Client: The target is the ribosome-associated translation inhibitor RaiA from Myxococcia: MTESPSVVTTFKDIPHDDAVRDAIEKRCEHLAQEFRELSRVEVTLTEDGAGITVHAHVTGKFRDVGAQAAASEALPAVEQVLGKVERQLRTLHDKQIFTQRREAQRHPPKKRSAS

The starting design is a 73-residue minibinder: SNDDDEDDDEFMARQMFEEYKEGVIEAAEEGNIELAREYFLEFASYLRKRYPNFYTIFYDAFAAFYREVIAAQ

Computed backbone of the complex, before any changes:
Amino acid sequence: MTESPSVVTTFKDIPHDDAVRDAIEKRCEHLAQEFRELSRVEVTLTEDGAGITVHAHVTGKFRDVGAQAAASEALPAVEQVLGKVERQLRTLHDKQIFTQRREAQRHPPKKRSAS
Amino acid sequence: SNDDDEDDDEFMARQMFEEYKEGVIEAAEEGNIELAREYFLEFASYLRKRYPNFYTIFYDAFAAFYREVIAAQ
Repeated sequence: MTESPSVVTTFKDIPHDDAVRDAIEKRCEHLAQEFRELSRVEVTLTEDGAGITVHAHVTGKFRDVGAQAAASEALPAVEQVLGKVERQLRTLHDKQIFTQRREAQRHPPKKRSAS
Repeated sequence: SNDDDEDDDEFMARQMFEEYKEGVIEAAEEGNIELAREYFLEFASYLRKRYPNFYTIFYDAFAAFYREVIAAQ
């Protein structure tokens, strides 16, 4: 079963938008299905003069990941920032898998297959 | 902004470059040249799949490094 991360959405000095919050949560659930290391996603939306700036901070079993993006509307900015997060998570995940495989190649694992 | 994406991508690709480089060195030091070669080919495939815009730069650098490691055997 895929566990959902803790998702916190903050609308800073702009009207709350349940549709945007729901879209963020749904996208983060999708990310969690692929990246099981996810624990928490914080997304902040702020008005930026001519548009919306979105900042994301993501934590899990890896280093913290952060990204930001801006667009004239909230949903496109959210998609951009979460796309940046996804790309970073994919590389960190790939790195961890390779490191684990490399370590297993050098140090034959305990032959204890307790199962 | 979006222009920062390319700098982030290059940084992330370099993280993988350094990780695979360590793998090749370790395999070669243990005399496992077949594994070292597998790591090189895997890294090239990874670059092509995940970082195609940076493929030539990182592939050329890695190939030069790999050749030096193998020559030291």

Where do they meet?

Consultant: Along a helical stretch of the target rich in positive side chains, including K84, R87, R90, K95, R101, R102 and R106. Among them lie the target's polar Q88, T91 and Q105, acidic D94 and aromatic F98. The binder faces this stretch with its first two helices. Every structure and change in binding described here is a computational prediction, not an experimental observation.

Client: Call the best design at each point the parent sequence. What does M16->Y, in the binder's first helix, do?

Consultant: It is predicted to be harmful, so M16 stays. Methionine and tyrosine both rest against target T91, D94 and K95, so the contacts alone don't explain the drop. A flexible chain may fit there better than a rigid ring.

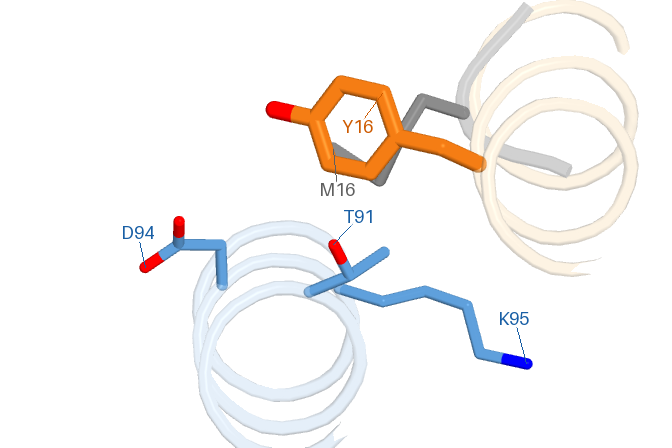
M16->Y beside target T91, D94 and K95, with the old side chain in gray, the new one in orange and target residues in blue. The close-ups each come from a single predicted structure, whose polar contacts are dashed; the discussion ignores those that don't recur across predictions.

Client: What about D8->M with M12->L, in the same helix?

Consultant: This mutant scores above the parent sequence and replaces it. D8 only grazes target Q88, whereas M8 lies against K84 and Q88. Leucine at binder position 12 keeps target Q88 and T91 and trades L92 for R87. Lysine and arginine have long hydrocarbon stems, which these nonpolar residues plausibly cover, though neither swap can be credited alone.

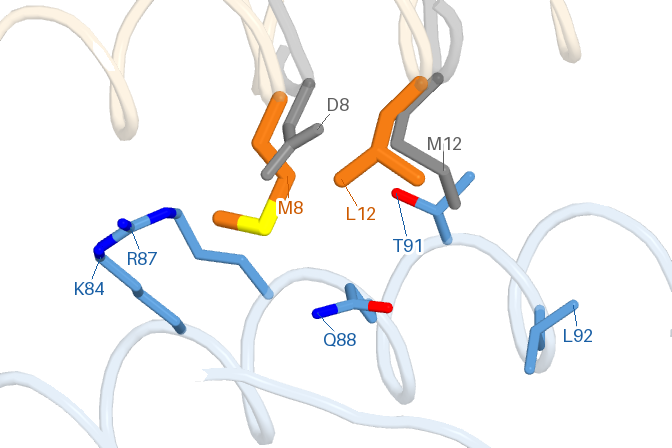
D8->M and M12->L with target K84, R87, Q88, T91 and L92.

Client: And E19->A, farther along that helix?

Consultant: It is predicted to be harmless, but brings no clear gain and isn't kept. Alanine gives up salt bridges to target K95 and R102, yet still touches K95 and F98 and makes a backbone hydrogen bond to R102. New hydrogen bonds, from binder Q15 to target K95 and binder Y39 to target Q105, may help offset the loss.

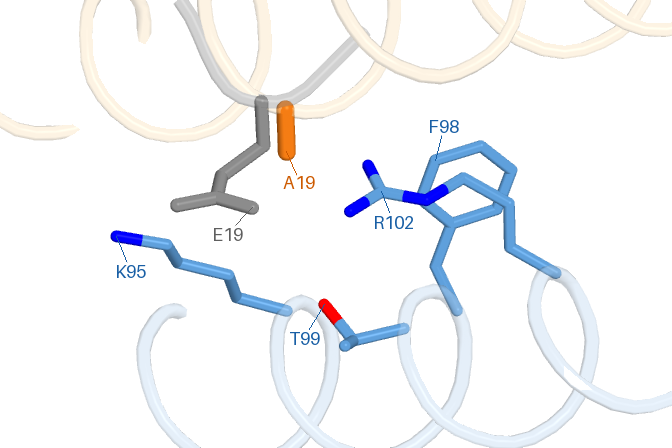
E19->A with target K95, F98, T99 and R102.

Client: How about E30->D in the first helix, with Y39->S and R50->H in the second?

Consultant: Predicted binding is far weaker, and all three are dropped. In the parent sequence, E30 pairs with target R106, Y39 leans on target F98, and R50 bridges to target D94 while lying against the like-charged R90. The mutant has no reliable modelled placement, so I can't say which loss matters.

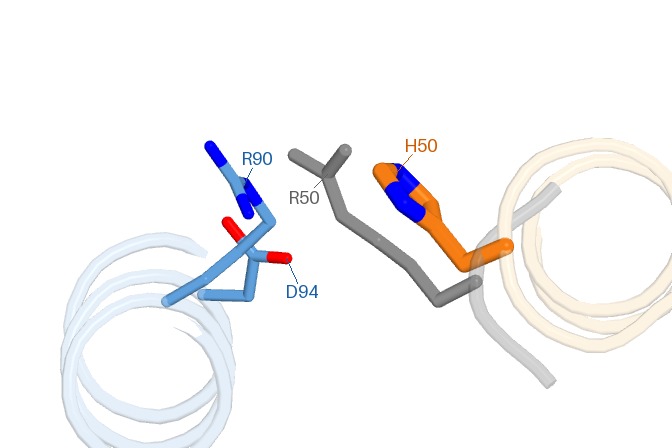
R50->H with target R90 and D94.

Client: What happens with Q15->I, E19->A and E30->D, all in the first helix?

Consultant: Together they are predicted to be helpful, and all enter the parent sequence. I15 settles against target T91, which glutamine only brushes. A19 retains contact with target F98 and makes the backbone hydrogen bond to R102. D30 preserves the salt bridge to target R106 and also nestles against it. Since E19->A alone is neutral, the gain probably involves the other swaps.

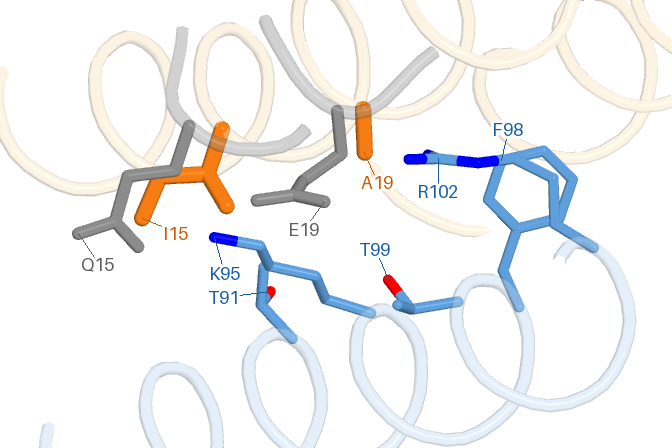
Q15->I and E19->A with target T91, K95, F98, T99 and R102.

Client: What of Y20->R, also in the first helix?

Consultant: It scores far below the parent sequence, which keeps Y20. The tyrosine lies against target F98, and with arginine the binder can't be placed with confidence. The likely cost is exchanging an aromatic partner for a positive charge beside an already positive surface.

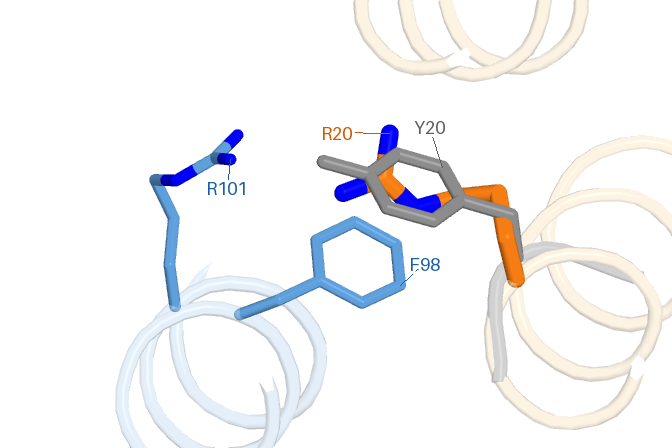
Y20->R laid onto the parent sequence's pose, with target F98 and R101.

Client: And D7->E, near the binder's N-terminus?

Consultant: Predicted binding is essentially unchanged, and D7 remains. Neither acid makes lasting contact with the target, so the extra length presumably has nothing to act on.

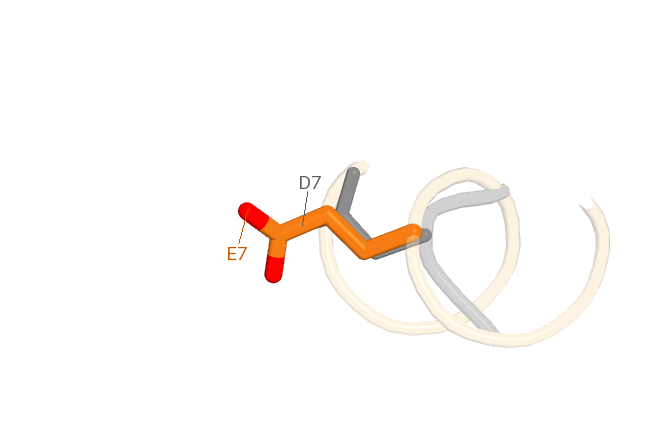
D7->E, with no target residue close enough to draw.

Client: What does Y51->F do, in the loop after the second helix?

Consultant: Predicted binding is stronger, so F51 joins the parent sequence. Removing the hydroxyl removes a hydrogen bond to target T91, leaving only a glancing contact, and binder I15 also eases away from T91. Those changes don't explain the gain. Possibly the hydroxyl costs more to strip of water than its bond repays.

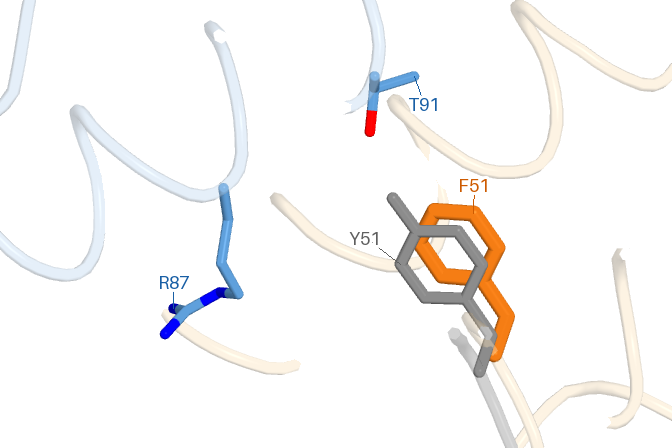
Y51->F with target R87 and T91.

Client: How does the binder fare with M8->W, L12->N and Y39->W?

Consultant: That set is predicted to be very harmful and is discarded. M8 and L12 together cover target K84, R87, Q88 and T91, while Y39 meets target F98 and R102. No dependable arrangement emerges for the mutant. Bulky tryptophans could crowd the interface, and asparagine offers less nonpolar surface than leucine, but these effects can't be separated.

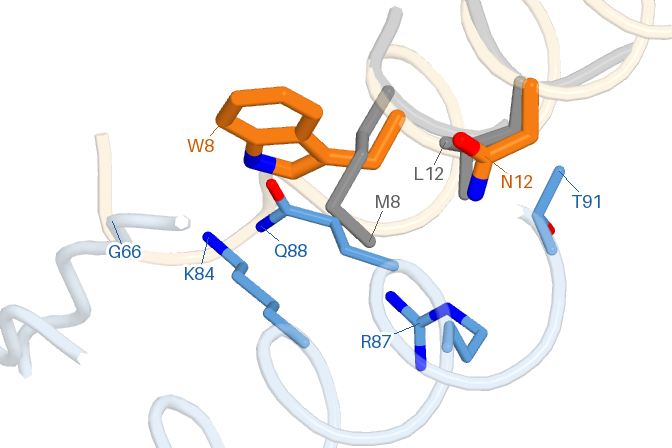
M8->W and L12->N laid onto the parent sequence's pose, with target K84, R87, Q88 and T91.

Client: And E26->L in the first helix with L35->F in the second?

Consultant: The pair scores far below the parent sequence, and neither is kept. E26 forms salt bridges with both target R102 and R106, and L35 touches target Q105. Leucine can't pair with those arginines, which is a plausible cause, but the mutant's position is uncertain and the phenylalanine may contribute.

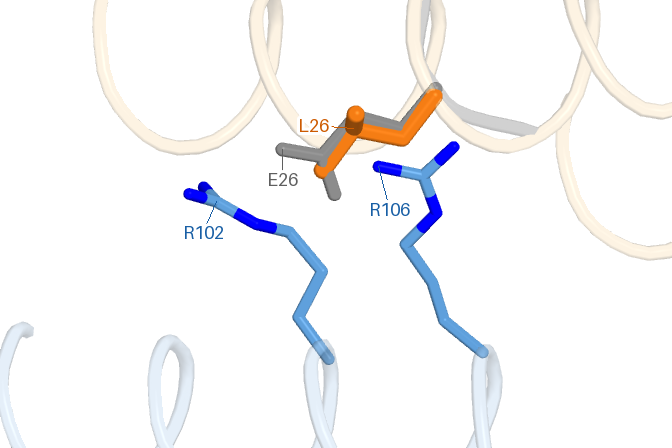
E26->L laid onto the parent sequence's pose, with target R102 and R106.

Client: What about F11->R, R50->N and Y55->R, one in each helix?

Consultant: The combination is predicted to be harmless, and the parent sequence stands. Binder positions 11 and 55 have no persistent target contact before or after. N50 only skims target R87, giving up both the bridge to D94 and the close approach to positive R90, so lost attraction and lost repulsion might partly cancel. Binder D5 also loses its bridge to target R87.

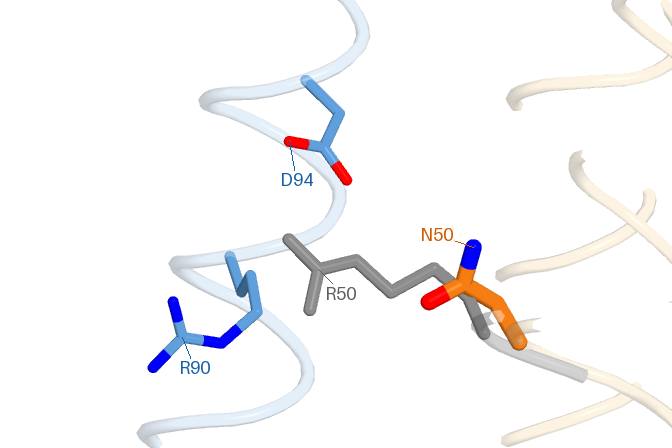
R50->N with target R90 and D94.

Client: What comes of M8->W, A19->D and Y20->A?

Consultant: Much weaker predicted binding, so none carries forward. M8 normally covers target K84, R87 and Q88, while A19 and Y20 both meet target F98. The mutant's contacts can't be trusted. Removing a ring and adding a charge beside F98 looks costly, though the tryptophan may also interfere.

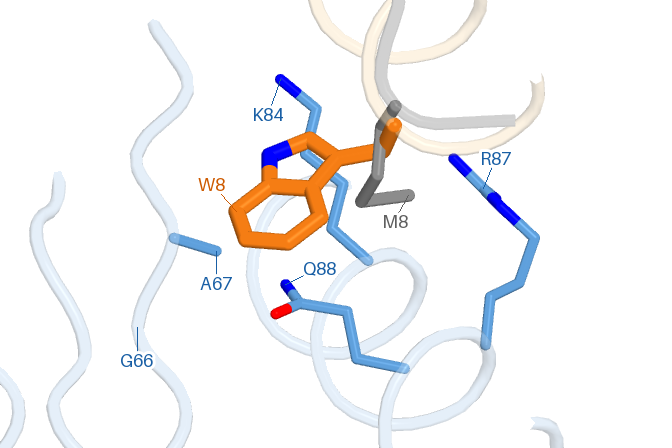
M8->W laid onto the parent sequence's pose, with target G66, A67, K84, R87 and Q88.

Client: And I15->D, Y20->W and D30->W?

Consultant: This mutant scores below the parent sequence and is set aside. D15 forms a salt bridge with target K95, which isoleucine hardly reaches, and W20 still meets target F98. W30 rests on target R106 but can't pair with its charge. Binder A19 shifts from target F98 and R102 to K95, and binder E26 fits less closely against R102. The new bridge apparently fails to make up for these disturbances.

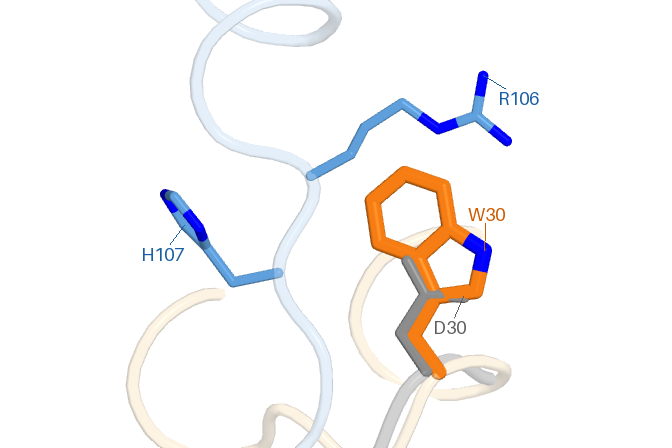
D30->W with target R106 and H107.

Client: How about I33->F in the second helix and F62->M in the third?

Consultant: They score level with the parent sequence and aren't adopted. Neither position engages the target consistently, with either side chain, which probably explains the indifference.

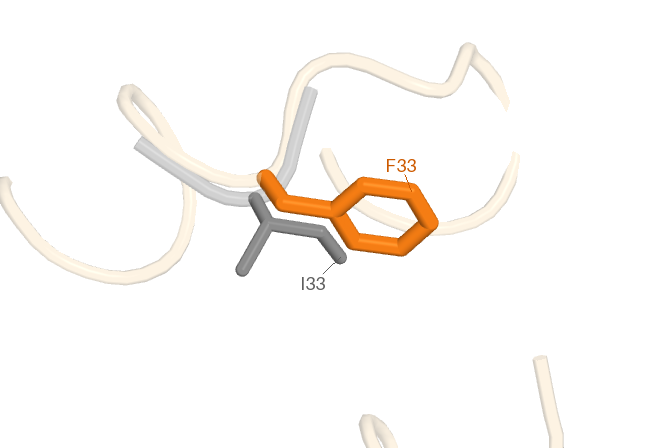
I33->F, with no target residue near enough to show.

Client: What does Y39->L do by itself?

Consultant: Predicted binding is weaker, so Y39 stays. Tyrosine spans target F98 and R102, while leucine reaches only F98. Binder E26 also loses its close fit against R102, and binder L35 its contact with target Q105. This suggests that the tyrosine helps organize neighboring contacts as well as making its own.

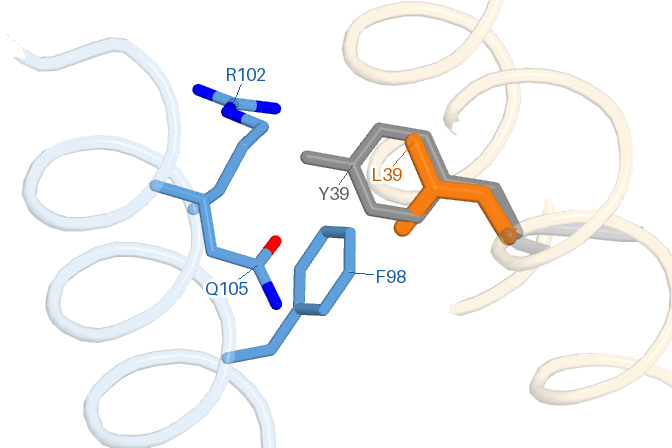
Y39->L with target F98, R102 and Q105.

Client: And E29->N, late in the first helix, with R50->L?

Consultant: They are predicted to be very harmful, and both are left out. N29 loses a faint contact with target R106. L50 leaves target R90 and D94 and merely grazes R87. Binder D5 loses its bridge to R87, although binder I15 gains contact with target K95 and Y39 a hydrogen bond to target Q105. The mutant containing R50->N loses the same bridges without penalty, so those losses alone don't explain this result.

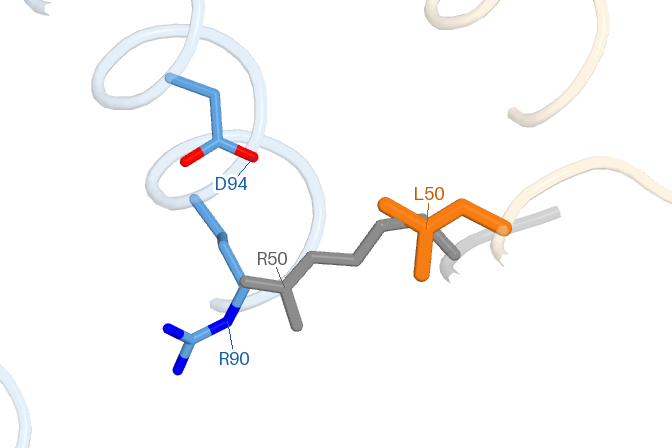
R50->L with target R90 and D94.

Client: What about N53->K, in the loop before the third helix?

Consultant: It is predicted to be harmless, with no gain to carry forward. Neither side chain holds a contact with the target, so the added positive charge is probably too remote to matter.

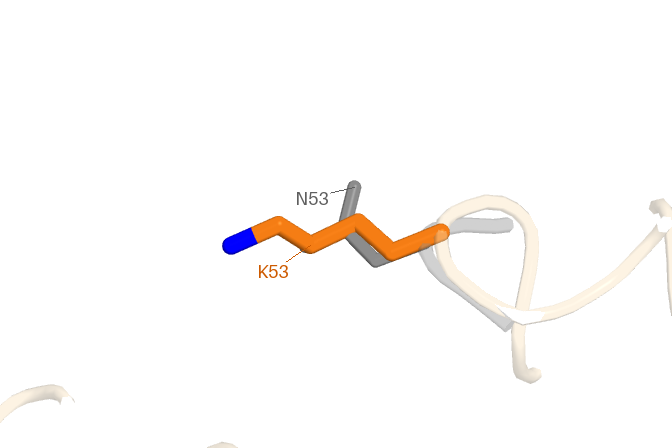
N53->K, with no target residue close enough to draw.

Client: How do D9->S, L12->E and I15->T fare in the first helix?

Consultant: They score far below the parent sequence, which stays as it is. D9 pairs with target R87, L12 covers target R87, Q88 and T91, and I15 lightly touches target T91 and K95. The mutant has no convincing bound position. Losing a salt bridge and nonpolar surface together may be responsible, and the new glutamate evidently doesn't compensate, despite the target's positive charge.

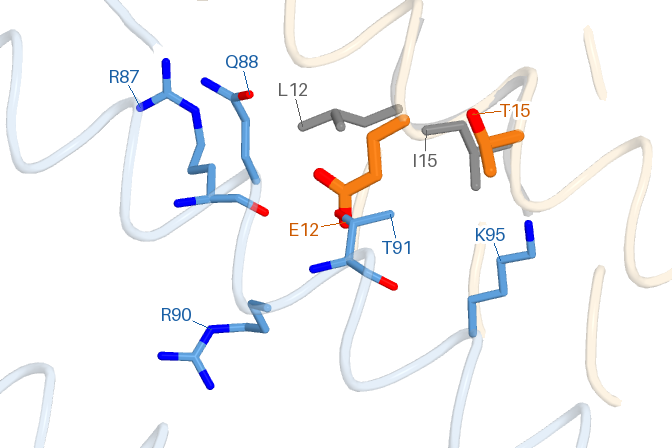
L12->E and I15->T laid onto the parent sequence's pose, with target R87, Q88, R90, T91 and K95.

Client: And N2->E, at the start of that helix?

Consultant: Predicted binding stays about the same, and N2 is retained. Neither residue has a regular partner on the target, so the extra acid seems to go unused.

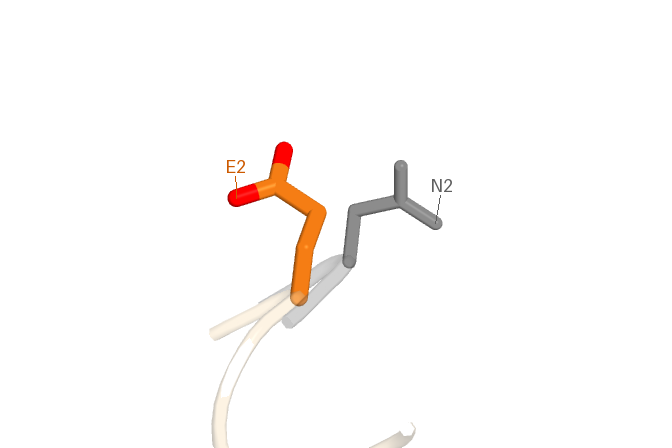
N2->E, with no target residue near enough to show.

Client: Which design comes out best overall?

Consultant: The one carrying D8->M, M12->L, Q15->I, E19->A, E30->D and Y51->F. It scores far above the starting design, and its interface is predicted with confidence. Its sequence is: SNDDDEDMDEFLARIMFEAYKEGVIEAAEDGNIELAREYFLEFASYLRKRFPNFYTIFYDAFAAFYREVIAAQ

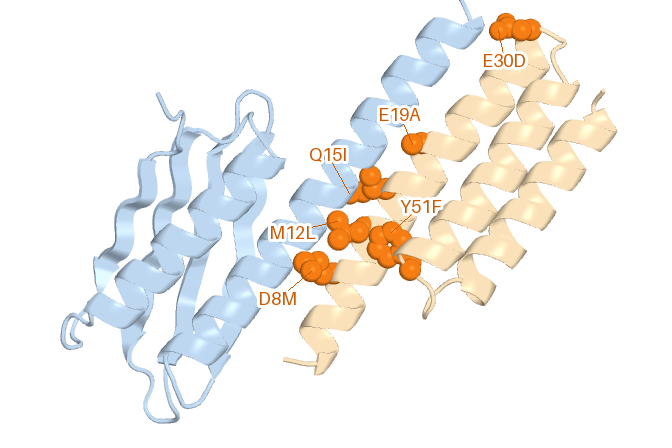
The whole final complex, with the target in pale blue, the binder in pale orange and side chains that differ from the start as orange spheres.

Client: So what does this target want from a binder?

Consultant: The predictions favor a nonpolar strip with well-placed acids around it. Binder M8, L12 and M16 supply aliphatic side chains along the target from K84 to K95. Around target F98, they favor tyrosines at binder positions 20 and 39, while a small alanine suffices at 19. Near target T91, phenylalanine is preferred to tyrosine at binder position 51.

The acids each face a positive partner: binder D5 with target K84 and R87, D9 with R87, E22 with R102, E26 with R102 and R106, D30 with R106, and E42 with R101. Binder Y46 and R50 attend to target D94. These pairings appear in the modelled complex, but no single swap establishes their individual worth.

The clearest things to avoid are tyrosine at binder position 16, arginine at 20 and leucine at 39. Combined swaps also caution, less directly, against tryptophan at 8, polar residues at 12 and nonpolar replacements at 26, 30 or 50. Swaps away from the interface change little, so the predictions favor matching each side chain to the target residue it faces over simply adding negative charge.